The target, an SCO5918 family protein from Streptomycetaceae: MRCVIAGVAFDLTKDGVVAAMKGVKAEPATGVYVIVGRGHYPVKQVGEVVTGQDRRDFTATEVARAMTRLGFTVRDAAAEAAARELTPLEAASAMLGTPMSA

The starting binder, an antibody Fv: VH: QVQLVQSGAEVKKPGASVKVSCKASGYTFTDYDMHWVRQAPGQGLEWMGRIRPEDGYPKYAPRLQDRVTMTRDTSTSTVYMELSSLRSEDTAVYYCARLDNYYDDDTIDDFYWGQGTTVTVSS VL: DVVMTQSPLSLPVTLGQPASISCKSSQSPPHPNVIPIYNWFQQRPGQSPRRLIYKTSDRASGVPDRFSGSGSGTDFTLKISRVEAEDVGVYYCMQETQPPTTFGQGTRLEIK

The site centres on the target strand from Val8 to Leu12, with Arg2, Val4, Val50 and Thr51 nearby. The light chain's CDR-L1 loop hydrogen-bonds to this strand, while the heavy chain also reaches Asp57, Arg65 and Arg69. Binder residues carry H: or L: for the heavy or light chain, target residues have no prefix, and numbering is sequential along each chain. All structures and effects on binding are computed, not measured. Each mutant is made from the best design so far, called the reference.

## L:Ile35 to glutamate

How does glutamate in place of L:Ile35 alter recognition of the target? Predicted recognition worsens. The isoleucine lies against Arg2, Ala9, Phe10 and Asp11, and its backbone hydrogen-bonds to that of Ala9. The mutant cannot be placed reliably, but a carboxylate plausibly suits neither the nonpolar surface nor the negative Asp11. The starting design remains the reference.

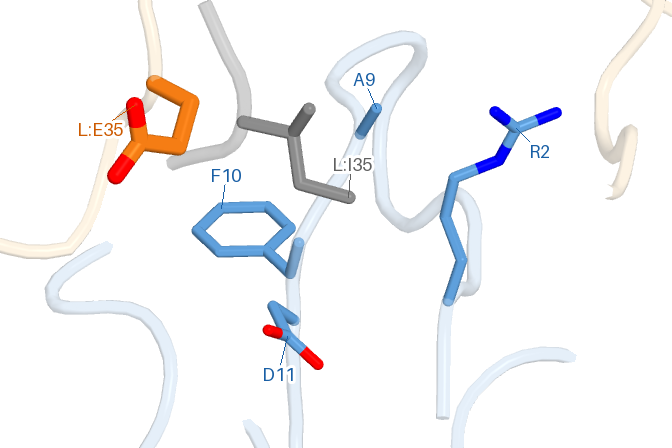
Glutamate (new, orange) in place of L:Ile35 (old, gray), overlaid on the earlier pose beside target Arg2, Ala9, Phe10 and Asp11 (blue). Dashes in these pictures mark polar contacts in a single prediction; the text counts only contacts that most of the models share.

## L:Asn33 to valine

Does valine in place of L:Asn33 hurt binding? Yes, it is predicted to. The asparagine pairs backbone to backbone with Asp11, touches Leu12 and hydrogen-bonds to the Val50 backbone. No dependable pose emerges with valine, whose side chain cannot form hydrogen bonds, so a lost polar link may be responsible. Asparagine stays.

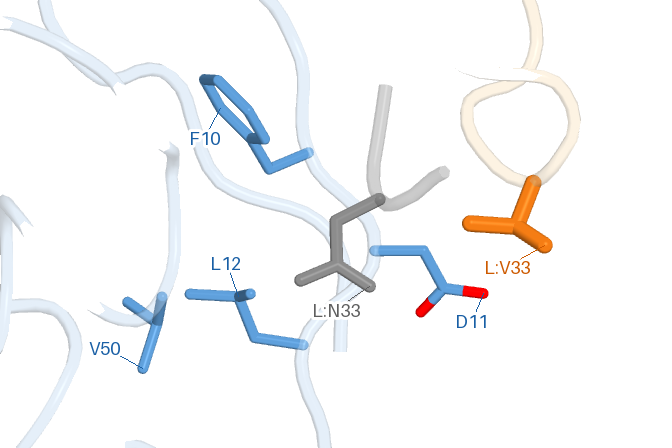
Valine in place of L:Asn33, overlaid on the earlier pose near Phe10, Asp11, Leu12 and Val50.

## H:Glu54 to serine

Does serine in place of H:Glu54 favour binding or disfavour it? Neither, the prediction suggests. This CDR-H2 glutamate only grazes Thr59 and Thr61, and serine makes no lasting contact, so there seems little to lose or gain. The reference is unchanged.

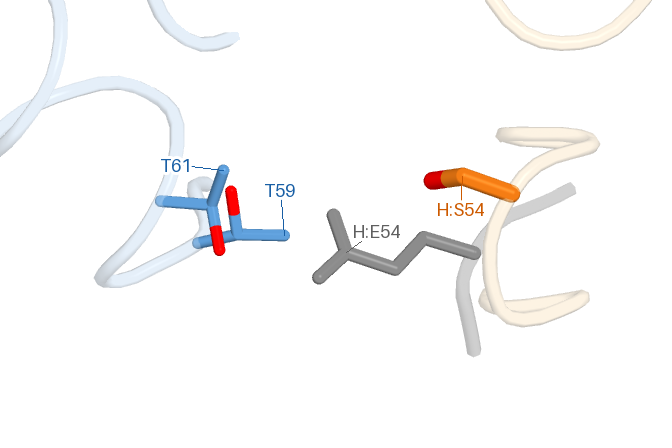
Serine in place of H:Glu54, with Thr59 and Thr61.

## H:Asn101 and H:Asp104

With leucine in place of H:Asn101 and glutamine in place of H:Asp104, is this a worse binder than the reference? No, it is predicted to bind better, and both CDR-H3 changes are kept. Neither residue at H:101 contacts the target steadily here. H:Asp104 forms a salt bridge with Arg69, whereas glutamine rests against Arg65 and H:Asp105 takes over the bridge. H:Tyr103 loses its Cys3 contact and its hydrogen bond to Arg65. The loop appears to resettle, and neither change can be credited alone.

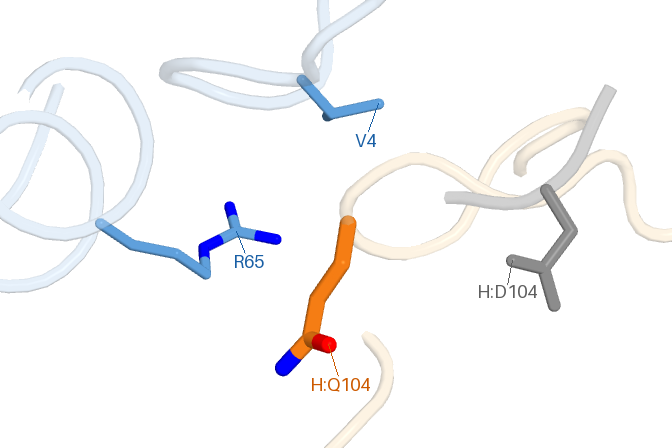
Glutamine in place of H:Asp104 near Val4 and Arg65, with the old binder overlaid on the new pose.

## L:Val34 and L:Pro99

True or false: a mutant with lysine in place of L:Val34 and leucine in place of L:Pro99 would outperform the reference? False, its predicted binding is far worse. The valine sits against Val8 and Phe10, while the CDR-L3 proline brushes Val8 and Gln53. The mutant's pose is uncertain. Charge on a hydrophobic patch could be costly, as could losing proline's rigidity. Both changes are dropped.

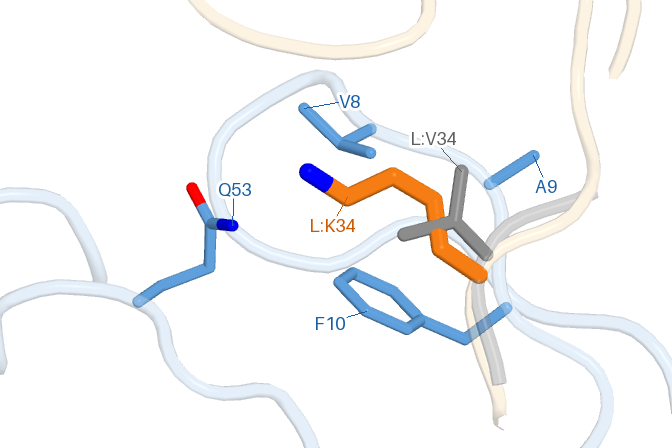
Lysine in place of L:Val34, with Val8, Ala9, Phe10 and Gln53.

## L:Val34 to methionine

Does methionine in place of L:Val34 give a tighter or a looser binder? Tighter, by prediction, and this mutant becomes the reference. Methionine meets Val8 and Phe10 just as valine does, and its longer, flexible side chain may fit them more closely. The gain comes although H:Tyr102 leaves Val4 and L:Asn33 loses its hydrogen bond to Val50.

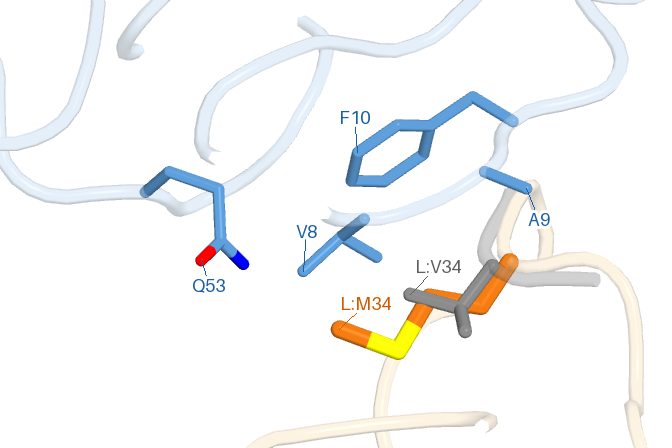
Methionine in place of L:Val34, with Val8, Ala9, Phe10 and Gln53.

## H:Gln104 and L:His31

How do lysine in place of H:Gln104 and glutamate in place of L:His31 alter recognition? Modelled recognition improves, and both are carried forward. In the reference, the glutamine only skims Arg2, Val4 and Arg65; lysine has no steady partner. Glutamate keeps the histidine's contact with Thr51 but not its hydrogen bond to the Val50 backbone. L:Asn33 regains its own bond there and also meets Phe10. A better seated CDR-L1 may explain the gain, though the two changes are not tested separately.

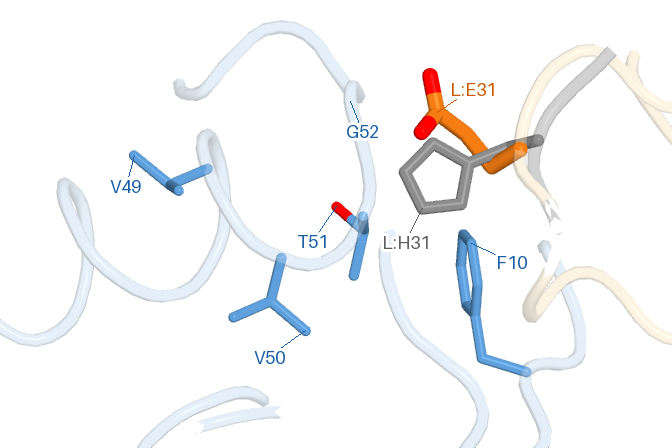
Glutamate in place of L:His31, with Phe10, Val50, Thr51 and Gly52.

## L:Glu31 and L:Ile35

Do methionine in place of L:Glu31 and serine in place of L:Ile35 hurt binding? Yes, predicted binding falls sharply, and neither is kept. Methionine touches Gly52 as well as Thr51. Serine retains the backbone bond and packing at Ala9 and the contact with Phe10, but no longer reaches Arg2 or Asp11. Despite some new packing elsewhere, the H:Asp105 bridge to Arg69 and a hydrogen bond from H:Thr107 to Arg2 disappear, and L:Lys55 comes near the like-charged Arg2. Losing isoleucine's bulk is a plausible cause, though methionine may contribute.

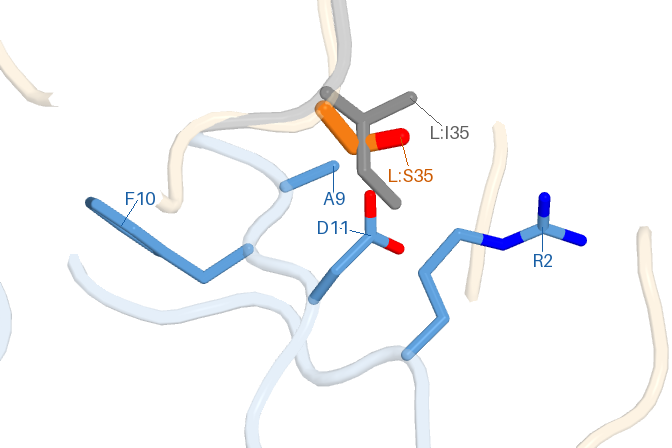
Serine in place of L:Ile35, with Arg2, Ala9, Phe10 and Asp11.

## H:Ile108 to proline

Does proline in place of H:Ile108 favour binding or disfavour it? It strongly disfavours binding in the model, so isoleucine stays. Neither residue has a stable target contact. Yet H:Tyr102 leaves Arg2 and Ala9, H:Asp105 loses its bridge to Arg69, and L:Lys55 approaches Arg2. Proline restricts the backbone and lacks an amide hydrogen, so it may act by reshaping CDR-H3.

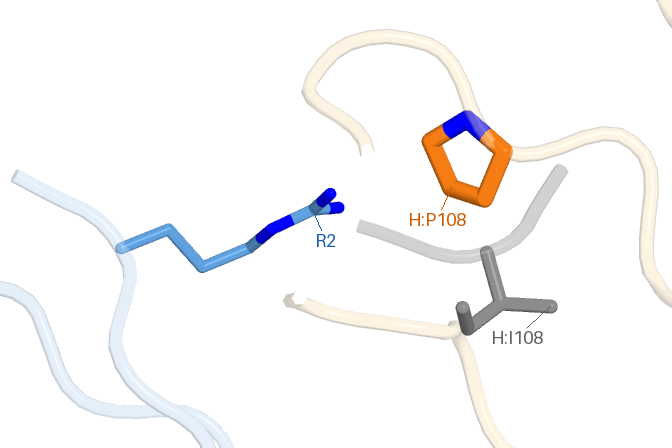
Proline in place of H:Ile108, shown with Arg2 and with the old binder overlaid on the new pose.

## L:Asn33 and L:Ile35

Is the binder worse with isoleucine in place of L:Asn33 and leucine in place of L:Ile35? Yes, it is expected to bind far worse, and the reference stands. The original pair supplies backbone hydrogen bonds to Asp11 and Ala9, along with the link to Val50. The mutant has no trustworthy pose. Isoleucine, like valine earlier, removes the asparagine's amide, but leucine's share of the loss is unknown.

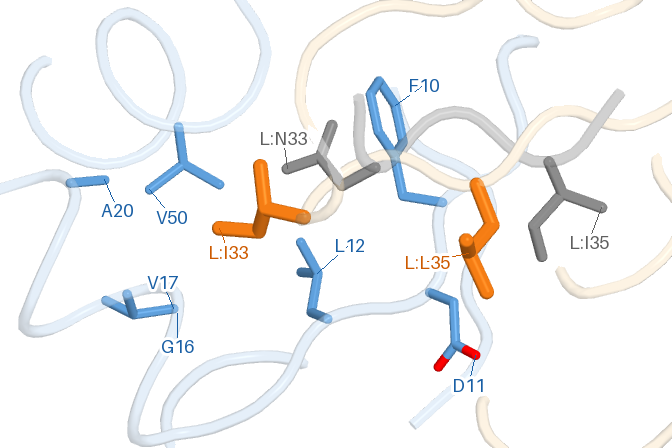
Isoleucine in place of L:Asn33 and leucine in place of L:Ile35, with target residues including Phe10, Asp11, Leu12 and Val50.

## H:Asp106 and L:Ile37

True or false: asparagine in place of H:Asp106 with tyrosine in place of L:Ile37 would beat the reference? False, computed binding is much poorer, and both are discarded. The aspartate lightly touches Arg2, as the isoleucine does Ala9. These slight contacts do not explain the loss, and the mutant cannot be positioned with confidence. Crowding by tyrosine or weaker attraction to Arg2 is possible.

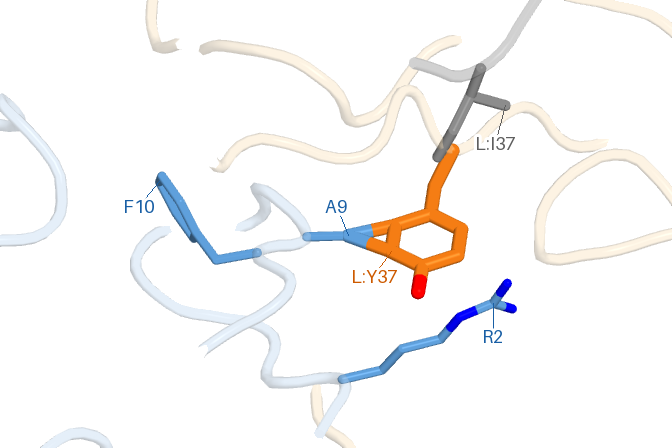
Tyrosine in place of L:Ile37, with Arg2, Ala9 and Phe10.

## L:Ile35 to lysine

Is the mutant with lysine in place of L:Ile35 a tighter or a looser binder? Far looser, the model predicts, and isoleucine is retained. Lysine might in principle pair with Asp11, but no reliable pose replaces isoleucine's fit against Arg2, Ala9, Phe10 and Asp11. Since both charges fare poorly here, the position probably depends on nonpolar packing.

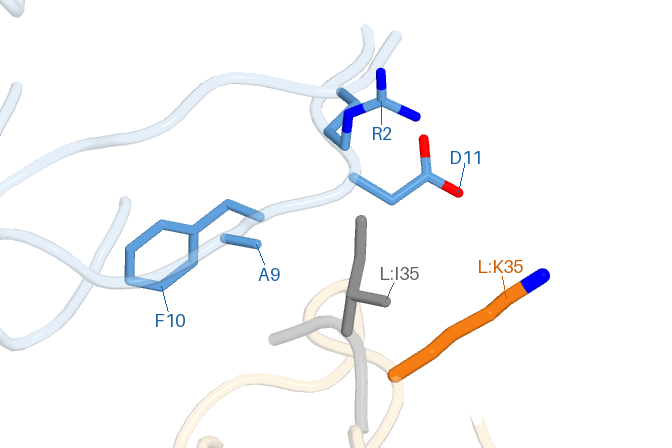
Lysine in place of L:Ile35, overlaid on the earlier pose beside Arg2, Ala9, Phe10 and Asp11.

## H:Asp106 to glutamate

How does glutamate in place of H:Asp106 alter recognition? Predicted recognition is about the same. Both side chains are negative and make only glancing contact with Arg2, so the extra length seems to matter little. The reference keeps aspartate.

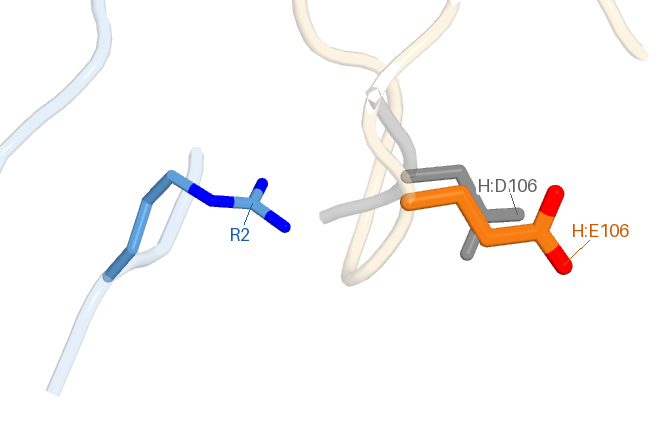
Glutamate in place of H:Asp106, with Arg2.

## L:Asn33 and L:Met34

Do histidine in place of L:Asn33 and phenylalanine in place of L:Met34 hurt binding? Yes, the predicted loss is large, and neither is adopted. In the reference, asparagine hydrogen-bonds to Asp11 and Val50 while methionine covers Val8 and Phe10. The mutant's placement is unresolved. Adjacent rigid rings may fit poorly against the strand, though either change could be responsible.

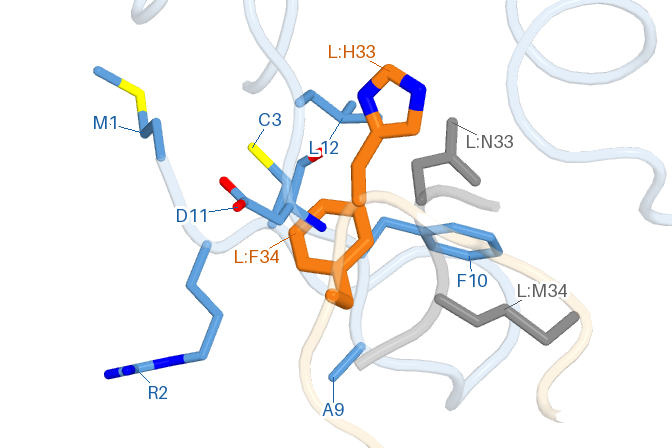
Histidine in place of L:Asn33 and phenylalanine in place of L:Met34, overlaid on the earlier pose with Met1 to Cys3 and Ala9 to Leu12.

## L:Thr101 to leucine

Does leucine in place of L:Thr101 favour binding or disfavour it? It is predicted to favour binding and is kept. Neither residue at this CDR-L3 position steadily touches the target. Elsewhere, H:Tyr103 gains contact with Val4, H:Asp106 settles against Arg2, and the H:Thr107 backbone hydrogen-bonds to Arg2. Meanwhile H:Tyr102 leaves Arg2 and Ala9, and H:Asp105 loses its Arg69 bridge. The proline mutant shares those losses, so they alone do not decide the outcome. The benefit is presumably indirect, perhaps through a shift in CDR-H3.

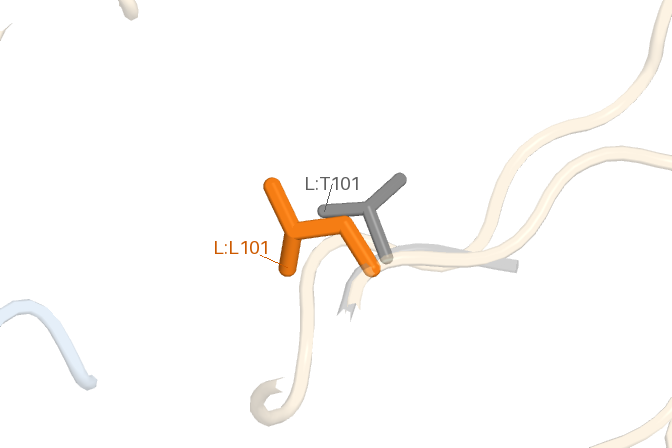
Leucine in place of L:Thr101, with no target residue near enough to draw.

## What the target wants

This last mutant is the best design overall, with far better predicted binding than the start. It carries H:Leu101, H:Lys104, L:Glu31, L:Met34 and L:Leu101.

Its sequence: VH: QVQLVQSGAEVKKPGASVKVSCKASGYTFTDYDMHWVRQAPGQGLEWMGRIRPEDGYPKYAPRLQDRVTMTRDTSTSTVYMELSSLRSEDTAVYYCARLDLYYKDDTIDDFYWGQGTTVTVSS VL: DVVMTQSPLSLPVTLGQPASISCKSSQSPPEPNMIPIYNWFQQRPGQSPRRLIYKTSDRASGVPDRFSGSGSGTDFTLKISRVEAEDVGVYYCMQETQPPLTFGQGTRLEIK

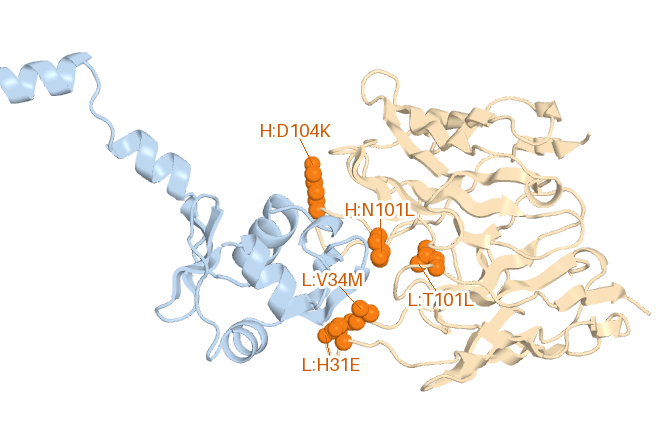
The final complex, with the target pale blue, the binder pale orange and side chains that differ from the start as orange spheres.

The predictions favour a CDR-L1 that pairs with the target strand, through the backbones of L:Asn33 at Asp11 and L:Ile35 at Ala9. They prefer asparagine at L:33, which can also hydrogen-bond to Val50, a flexible hydrophobic side chain such as methionine at L:34 over Val8 and Phe10, and isoleucine's nonpolar bulk at L:35. L:Glu31 rests on Thr51, though its individual value is untested.

In the confidently modelled final interface, H:Leu101 lies against Arg2, Val4 and Ala9, H:Tyr103 meets Val4, and the backbone from H:Asp105 to H:Thr107 holds Arg2. In CDR-H2, the basic H:Arg52 and H:Lys59 engage Asp57, and H:Tyr57 lies against Arg56. Leucine is favoured at L:101 even without steady contact.

The predictions argue against charge at L:35, valine at L:33 and proline at H:108. Serine at L:35, lysine or phenylalanine at L:34, bulkier residues at L:33 and tyrosine at L:37 also look risky, though each is seen only alongside a second change.